Antibody substitutions against the UPF0342 protein HMPREF9708_00209

The starting design is an antibody Fv whose heavy chain (HC) and light chain (LC) sit against a mostly helical surface of the UPF0342 protein HMPREF9708_00209 from Aerococcaceae. All structures and changes in binding described here are computed, not measured.

Target sequence: MTNINIYDTAHQLERDLRQLPAFQNLKEALEAIQQDAEAKELYEAFQQATQKLQFSQEEPSEKMMEDLQALYGKVTENPILKKLMENEQQLSLMMEEINQIIAKPLQEIYQMPSN

Starting design: VH: QVQLVQSGAEVKKPGASVKVSCKASGYTFTKYVINWMRQAPGQGLEWMGWIDPKDGDTTYADKFQGRVTFTLDTSISTAYMELSRLRSDDTAVYYCARGHTGLLPFKYWGQGTLVTVSS VL: DVVMTQSPLSLPVTLGQPASISCRSSQSLVDNLFFINLHWYLQKPGQSPQLLIYLGSYRASGVPDRFSGSGSGTDFTLKISRVEAEDVGVYYCMQNLLLPWTFGQGTKLEIK

Computed backbone of the complex, before any changes:
């Protein structure tokens, strides 16, 4: 088991990720948001609303959730933000598959279910 | 109060069509999407698609593509589901539900419409 | 299509005892905005489905606090801390992340 350098493999994975079209498309989408005041304001409003929900200790009101739904609708209809979400979803699914591949040997050792 | 009231039970022969209505009240009809589901006797729920009253946009599950049509009459806040070329395995309770195109799920459902397809 | 697999499919429970229902999806239901696109319904005998839990863990209005939802990724659980007679029916998980939207097969909860 000598001579294996797992960090060389990890750095190769990093280089490959940076070259993926999905990674490049995500970068372009984030840059496009900075160039469009409406998209930027909407994205920031949506992130603030989700952070408020995420860090709240109280059950969300029906009004709060309807307001979040309205923002979500505007985000998904905005062409720039829609493109961002699509690229983020694509990368997220890929990263999850990669994580499952990487985690598999350790899960087999512990025989633990994934949660 | 939000209500979705569906048309009554139907008995049809194979090869016929059925049109189920869903009359909405208690909210602004164009603000929410109408989803359609069905449930065969003793079976689980199956999503058929949606129609957005705002612009008439429809999405059909592939299984029903070509046989199902969703329509609207916004003047009476009513959605319709028409299923053609009926088969015996189309026997089910059909539901409409108010929802969105993502994030929040369906909270308000119609009472269901039993459609029986028999020879 | 995202396959939703529930277990158990039949759940006899003694009144006052806890119950737990598992739902597993064939793909992650957590989106890029970190919402959990998994919801729970109860269909009582002869009734339309009613929403219990949405976005993984939020209780719908009017749902008793003995109901709770948990999980993330592909594994989700609905728990009833103390089963009451009114809880009888079929429980469904549902995902609305990827079209077509899909339901689990259902878990029939009965009082034994």
């Amino acid at each position: 088991m000598t001579n294996i350098n797992i960090y060389d493999t990890a750095h190769q994975l990093e280089r490959d990720l940076r070259q993926l079209p999905a990674f490049q498309n995500l970068k372009e989408a984030l840059e496009a948001i900075q160039q469009d005041a409406e998209a930027k304001e909407l994205y920031e409003a949506f992130q603030q609303a989700t952070q408020k929900l995420q860090f709240s200790q109280e059950e969300p009101s029906e009004k709060m959730m309807e307001d979040l739904q309205a923002l979500y609708g505007k985000v998904t209809e905005n062409p720039i933000l829609k493109k961002l979400m699509e690229n983020e979803q694509q990368l997220s699914l890929m990263m999850e598959e990669i994580n499952q591949i990487i985690a598999k040997p350790l899960q087999e050792i512990y025989q633990m279910p994934s949660n | 109060q939000v209500q979705l009231v569906q048309s009554g039970a139907e008995v049809k022969k194979p090869g016929a069509s059925v049109k189920v209505s869903c009359k909405a009240s208690g909210y602004t009809f164009t603000k929410y999407v109408i989803n359609w589901m069905r449930q065969a006797p003793g079976q689980g729920l199956e999503w058929m698609g949606w129609i957005d009253p705002k612009d008439g946009d429809t999405t059909y599950a592939d299984k029903f593509q070509g046989r199902v049509t969703f329509t609207l009459d916004t003047s009476i806040s009513t959605a319709y589901m028409e299923l053609s070329r009926l088969r015996s395995d189309d026997t089910a309770v059909y539901y409409c539900a108010r929802g969105h195109t993502g994030l929040l799920p369906f909270k308000y459902w119609g009472q269901g419409t039993l459609v029986t397809v028999s020879s | 299509d995202v396959v939703m697999t529930q277990s158990p499919l039949s759940l006899p429970v003694t009144l006052g005892q806890p119950a737990s229902i598992s739902c597993r999806s064939s793909q992650s239901l957590v989106d890029n905005l970190f919402f959990i696109n998994l919801h729970w319904y109860l269909q009582k005998p002869g009734q339309s489905p009613q929403l219990l839990i949405y976005l993984g863990s939020y209780r719908a209005s009017g749902v008793p606090d003995r109901f709770s939802g948990s999980g993330s990724g592909t594994d989700f659980t609905l728990k009833i801390s103390r089963v009451e007679a009114e809880d009888v029916g079929v429980y469904y998980c549902m995902q609305n992340l990827l079209l077509p939207w899909t339901f689990g097969q259902g878990t029939k909860l009965e009082i034994k």

Numbering runs sequentially along each chain. In CDR-H3, HC His100, Gly102, Leu103 and Leu104 gather around target Gln69. In CDR-L1, LC Leu33 and Phe35 cover a largely nonpolar patch around target Phe46, while LC Asn32 hydrogen-bonds to target Glu88. Salt bridges join HC Lys54, HC Lys107 and LC Arg59 to target Glu77, Glu62 and Glu59, respectively. Each trial is made from, and compared with, the best design so far.

1. Q: HC His100 rests against target Gln69. What follows from changing His100 to Ser? A: The substitution is predicted to impair binding, so histidine stays. The variant cannot be placed reliably on the target, but serine may be too small to replace the ring's contact with the glutamine.

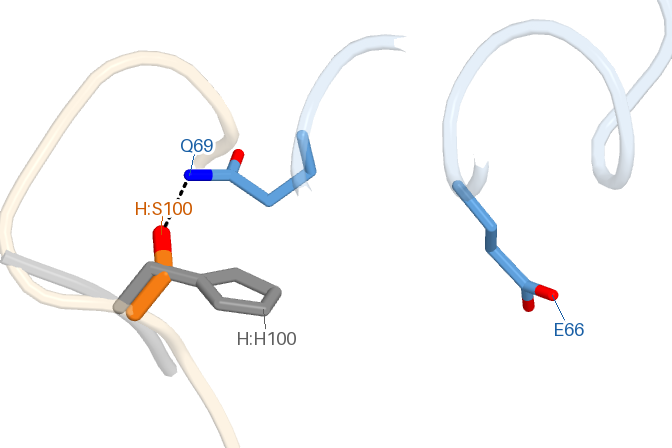
HC His100 to Ser near target Glu66 and Gln69, with the old side chain gray, the new one orange and target residues blue. Each close-up shows one of several predicted models, with close polar atoms joined by dashes; a bond that most other predictions lack is treated as absent in the text.

2. Q: HC Lys54 forms a salt bridge with target Glu77. How does Lys54 to Arg fare? A: Predicted binding is about the same, and lysine is retained. Arginine finds no steady partner, and contacts elsewhere shift, with hydrogen bonds to target Glu66 and Glu88 lost and some LC packing gained. The salt bridge seems dispensable.

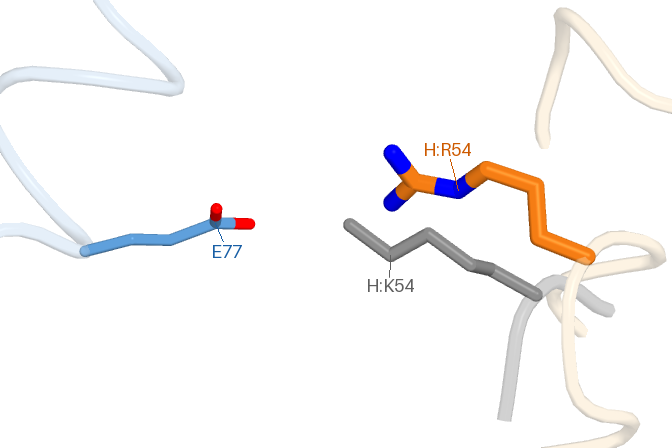
HC Lys54 to Arg, shown with target Glu77.

3. Q: HC Tyr32 hydrogen-bonds to target Glu66. What does Tyr32 to Lys do? A: It is predicted to diminish binding and is dropped. No dependable structure shows why. Although lysine could in principle pair with glutamate, its flexible chain may lack the support that the tyrosine ring provides.

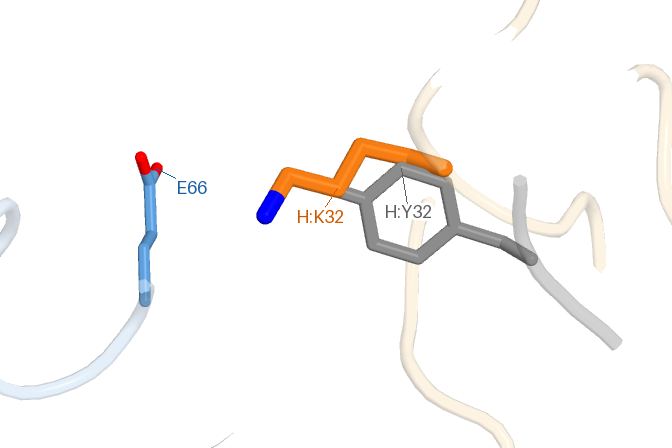
HC Tyr32 to Lys beside target Glu66.

4. Q: HC Leu103 touches target Leu68, Gln69 and Tyr72, while LC Asn32 hydrogen-bonds to target Glu88 and has a backbone hydrogen bond with Gln89. What comes of HC Leu103 to Ile together with LC Asn32 to Gln? A: The pair is predicted to impair binding, leaving the starting design in place. The new contacts are uncertain. Isoleucine branches closer to the backbone and glutamine is longer than asparagine, so either could disturb a close fit.

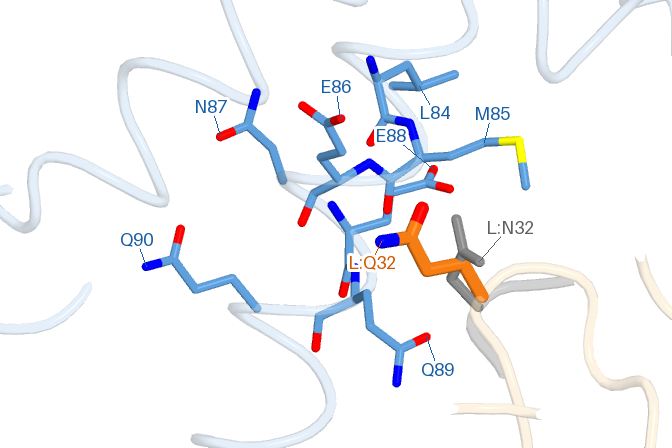
LC Asn32 to Gln, laid onto the earlier design's pose near target Met85, Glu88 and Gln89.

5. Q: LC Phe34 has no lasting contact with the target. What is the effect of Phe34 to Gly? A: This is predicted to improve binding, and the variant becomes the best design so far. Glycine makes no steady contact either, so contacts do not explain the gain. Its backbone freedom may help CDR-L1 settle against the target.

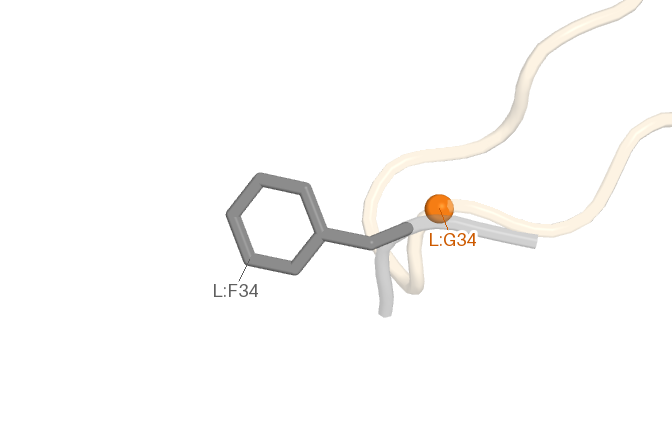
LC Phe34 to Gly, with no target residue close enough to draw.

6. Q: LC Leu33 now lies against target Phe46 and Met85. How does the design respond to Leu33 to Trp? A: Tryptophan is predicted to boost binding and is carried forward. It meets the same target residues, and its broad ring probably covers their aromatic and sulfur-containing side chains more fully.

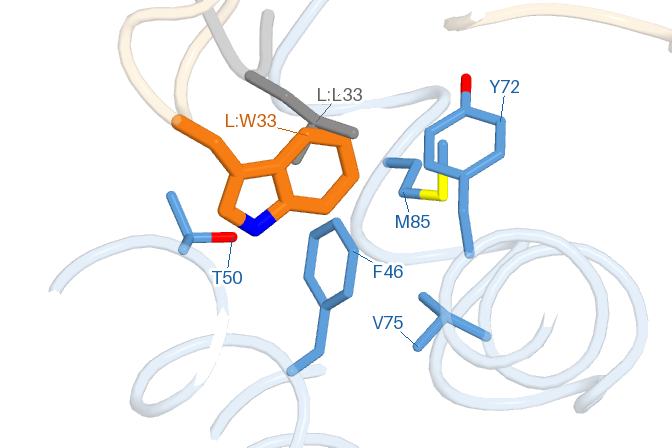
LC Leu33 to Trp among target Phe46, Thr50, Tyr72, Val75 and Met85.

7. Q: LC Phe35 nestles among target Phe46, Thr50, Leu53 and Leu68. What about Phe35 to Asp? A: The substitution is predicted to impair binding severely and is discarded. No trustworthy bound arrangement emerges. A likely cause is the cost of taking a charged group out of water and into a mostly hydrophobic patch.

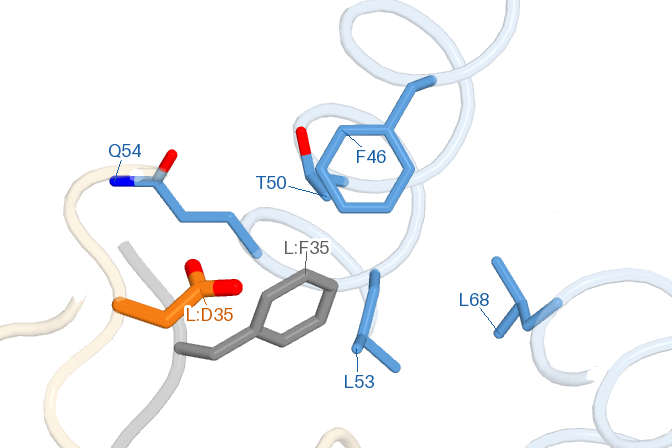
LC Phe35 to Asp with target Phe46, Thr50, Leu53, Gln54 and Leu68.

8. Q: LC Ser28 only grazes target Glu96. What results from Ser28 to His? A: Binding is predicted to stay much as it is, so serine remains. Histidine reaches target Leu93 and Glu96 and hydrogen-bonds to the latter. These added contacts may do little more than replace interactions with water.

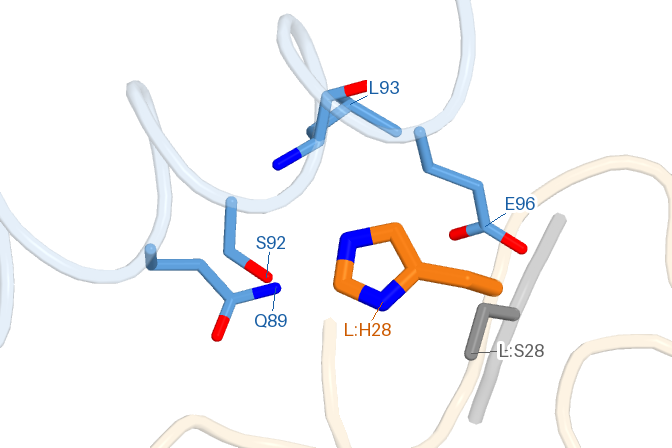
LC Ser28 to His near target Gln89, Ser92, Leu93 and Glu96.

9. Q: HC Leu103 sits against target Leu68, Gln69 and Tyr72. What happens with Leu103 to Ser? A: Serine is predicted to diminish binding greatly, and leucine is kept. The variant's placement is unresolved, but a small polar side chain would presumably leave the target's leucine and tyrosine poorly covered.

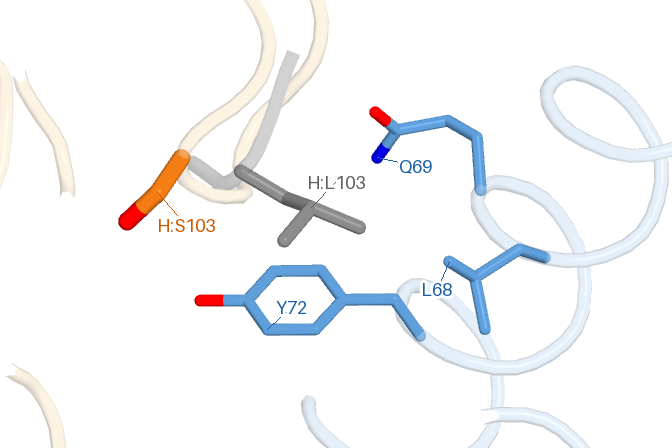
HC Leu103 to Ser, overlaid on the earlier design's pose with target Leu68, Gln69 and Tyr72.

10. Q: HC His100 still leans on target Gln69. How does His100 to Leu compare? A: It is predicted to impair binding sharply and is set aside. There is no reliable geometry to inspect. Taken with the serine result, this suggests that nonpolar bulk is not enough, and that a flat ring or a well-placed polar group matters.

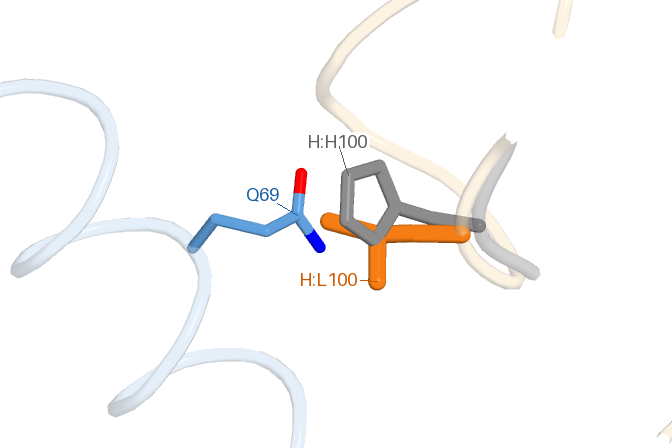
HC His100 to Leu, laid onto the earlier design's pose beside target Gln69.

11. Q: HC Lys54 pairs with target Glu77, and HC Leu103 contacts target Leu68, Gln69 and Tyr72. What do Lys54 to Arg and Leu103 to Trp do together? A: They leave predicted binding essentially unchanged, and neither is adopted. Arginine merely brushes Glu77, while tryptophan keeps leucine's partners and adds target Met65. Other HC contacts form with target Glu62 and Glu66, but LC Phe35 loses target Phe46 and Leu68, so gains on one chain may offset losses on the other.

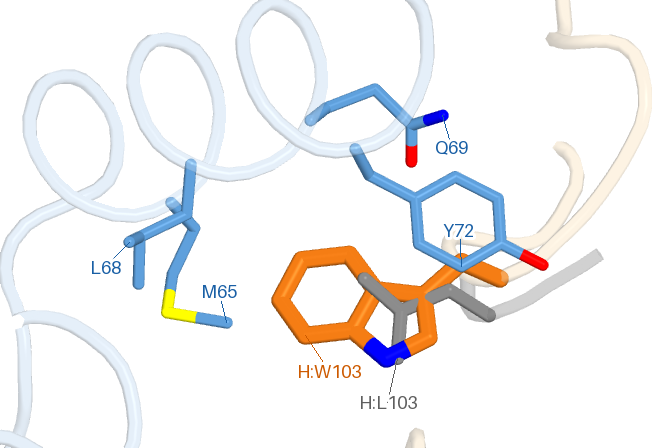
HC Leu103 to Trp among target Met65, Leu68, Gln69 and Tyr72.

12. Q: HC Thr101 has no stable target partner, and LC Phe35 touches target Phe46, Thr50, Leu53 and Leu68. What follows from HC Thr101 to Lys plus LC Phe35 to Leu? A: The combination is predicted to improve binding, and both enter the best design so far. Lysine holds no steady contact, while leucine meets target Thr50 and Gln54. LC Gln27 also reaches target Leu93, LC Trp33 reaches target Thr50, and the LC Gly34 backbone hydrogen-bonds to target Gln54. CDR-L1 may be seated more closely, though neither substitution can be credited alone.

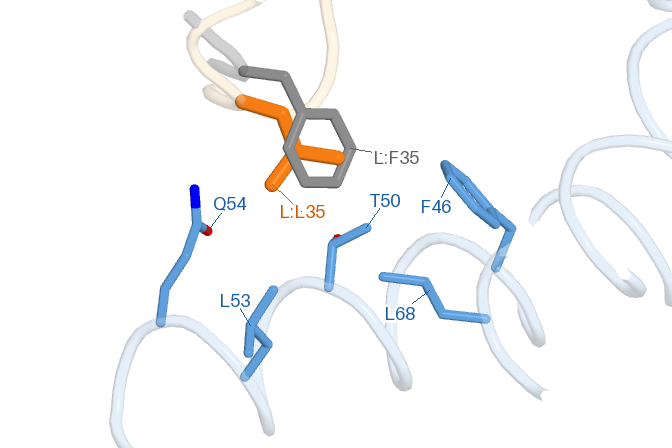
LC Phe35 to Leu with target Phe46, Thr50, Leu53, Gln54 and Leu68.

13. Q: LC Arg59 makes a salt bridge to target Glu59. Where does Arg59 to Tyr lead? A: Little change in binding is predicted, and arginine stays. Tyrosine only skims the glutamate, which suggests that this charge pair contributes little, perhaps because water competes for it.

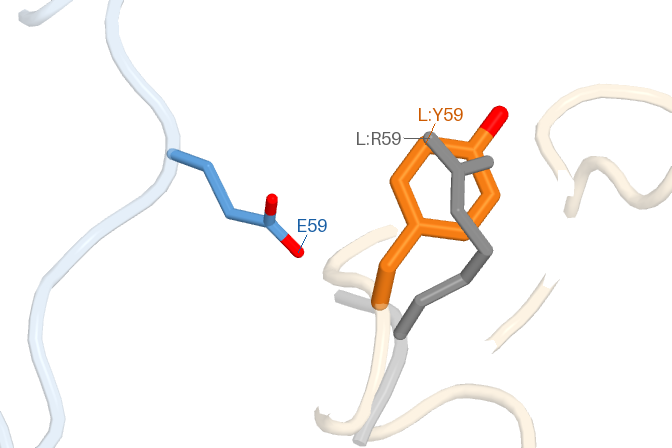
LC Arg59 to Tyr beside target Glu59.

14. Q: HC His100 contacts target Gln69. LC Trp33 spans target Tyr43, Phe46, Gln47, Thr50 and Met85, with a backbone hydrogen bond to Gln54. How do HC His100 to Tyr and LC Trp33 to Phe fare together? A: Predicted binding holds about level, so neither is taken up. Both new rings keep the earlier packing, although that hydrogen bond disappears, as does a contact between LC Leu98 and target Gln89. Each site may accept another aromatic residue, but opposing effects could also cancel.

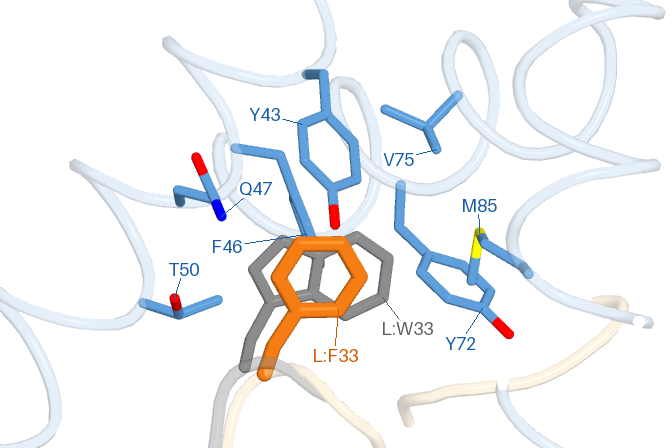
LC Trp33 to Phe near target Tyr43, Phe46, Gln47, Thr50 and Met85.

15. Q: LC Asn37 makes no consistent contact with the target. What does Asn37 to Phe bring? A: Phenylalanine is predicted to boost binding and joins the best design so far. Its ring meets target Tyr72, and LC Leu35 gains contact with target Phe46. The larger side chain plausibly fills unused space and extends the hydrophobic interface.

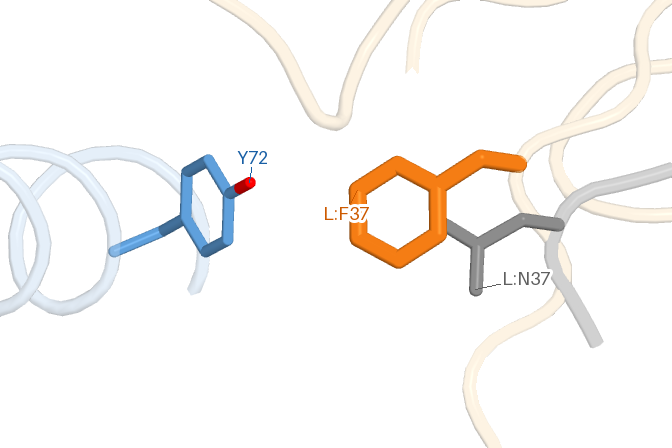
LC Asn37 to Phe next to target Tyr72.

16. Q: LC Gly34 hydrogen-bonds through its backbone to target Gln54. What is the result of Gly34 to His? A: No appreciable change in binding is predicted, and glycine remains. Histidine preserves the bond, which needs no particular side chain. The earlier gain here may therefore owe more to removing phenylalanine than to glycine's flexibility.

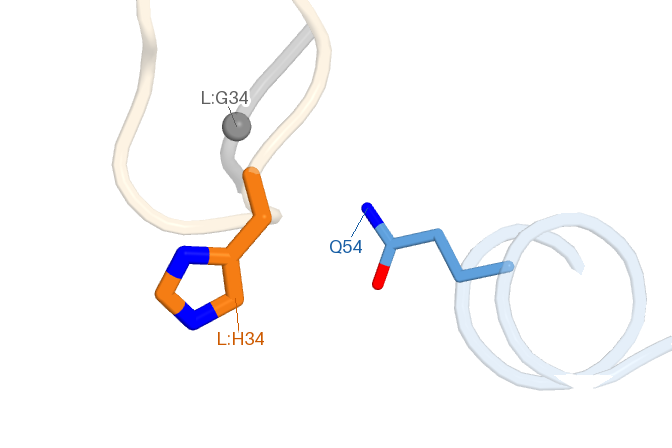
LC Gly34 to His beside target Gln54.

17. Q: HC Gly102 forms a backbone hydrogen bond with target Gln69, and LC Leu55 lightly contacts target Met65. What comes of HC Gly102 to Arg with LC Leu55 to Gly? A: Together they are predicted to diminish binding steeply, and both are discarded. The complex cannot be modelled with confidence. Arginine might crowd CDR-H3, or losing leucine might loosen CDR-L2, but the trial cannot separate these effects.

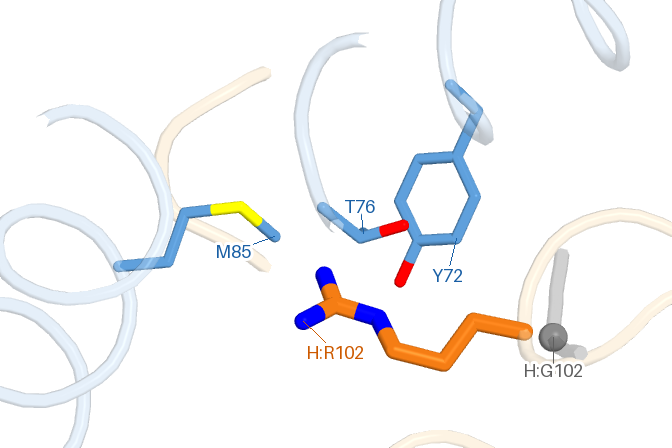
HC Gly102 to Arg, overlaid on the earlier design's pose near target Tyr72, Thr76 and Met85.

The best design overall comes from trial 15. It carries HC Thr101 to Lys along with LC Leu33 to Trp, Phe34 to Gly, Phe35 to Leu and Asn37 to Phe. Together these are predicted to improve binding greatly over the start, and the interface is modelled with moderate confidence.

Final design: VH: QVQLVQSGAEVKKPGASVKVSCKASGYTFTKYVINWMRQAPGQGLEWMGWIDPKDGDTTYADKFQGRVTFTLDTSISTAYMELSRLRSDDTAVYYCARGHKGLLPFKYWGQGTLVTVSS VL: DVVMTQSPLSLPVTLGQPASISCRSSQSLVDNWGLIFLHWYLQKPGQSPQLLIYLGSYRASGVPDRFSGSGSGTDFTLKISRVEAEDVGVYYCMQNLLLPWTFGQGTKLEIK

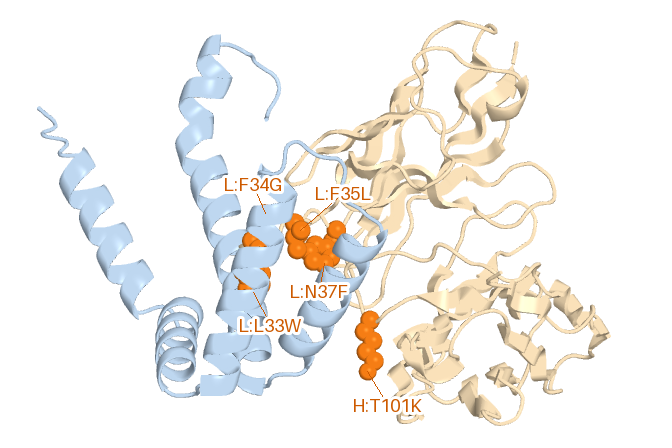
The final complex, with the target pale blue, the binder pale orange and side chains that differ from the start as orange spheres.

Against this target, the predictions favor hydrophobic coverage of the helices, supported by backbone hydrogen bonds to target Gln54 and Gln69. In CDR-L1, that means a large aromatic at LC 33 against target Phe46 and Met85, glycine or histidine at LC 34, a nonpolar residue such as leucine at LC 35, and phenylalanine at LC 37 against target Tyr72. LC Asn32 supplies a polar link to target Glu88. Around target Gln69, the favored CDR-H3 has a polar ring such as histidine at HC 100 and a sizeable hydrophobic residue at HC 103, and it retains the backbone bonds of HC Gly102 and Leu104.

The predictions argue against aspartate at LC 35, serine at HC 103, serine or leucine at HC 100, and lysine in place of HC Tyr32. They also disfavor pairing HC Ile103 with LC Gln32, or HC Arg102 with LC Gly55. Salt bridges to target Glu59 and Glu77, like an extra hydrogen bond to Glu96, appear to matter much less to predicted binding than the fit of CDR-L1 and CDR-H3.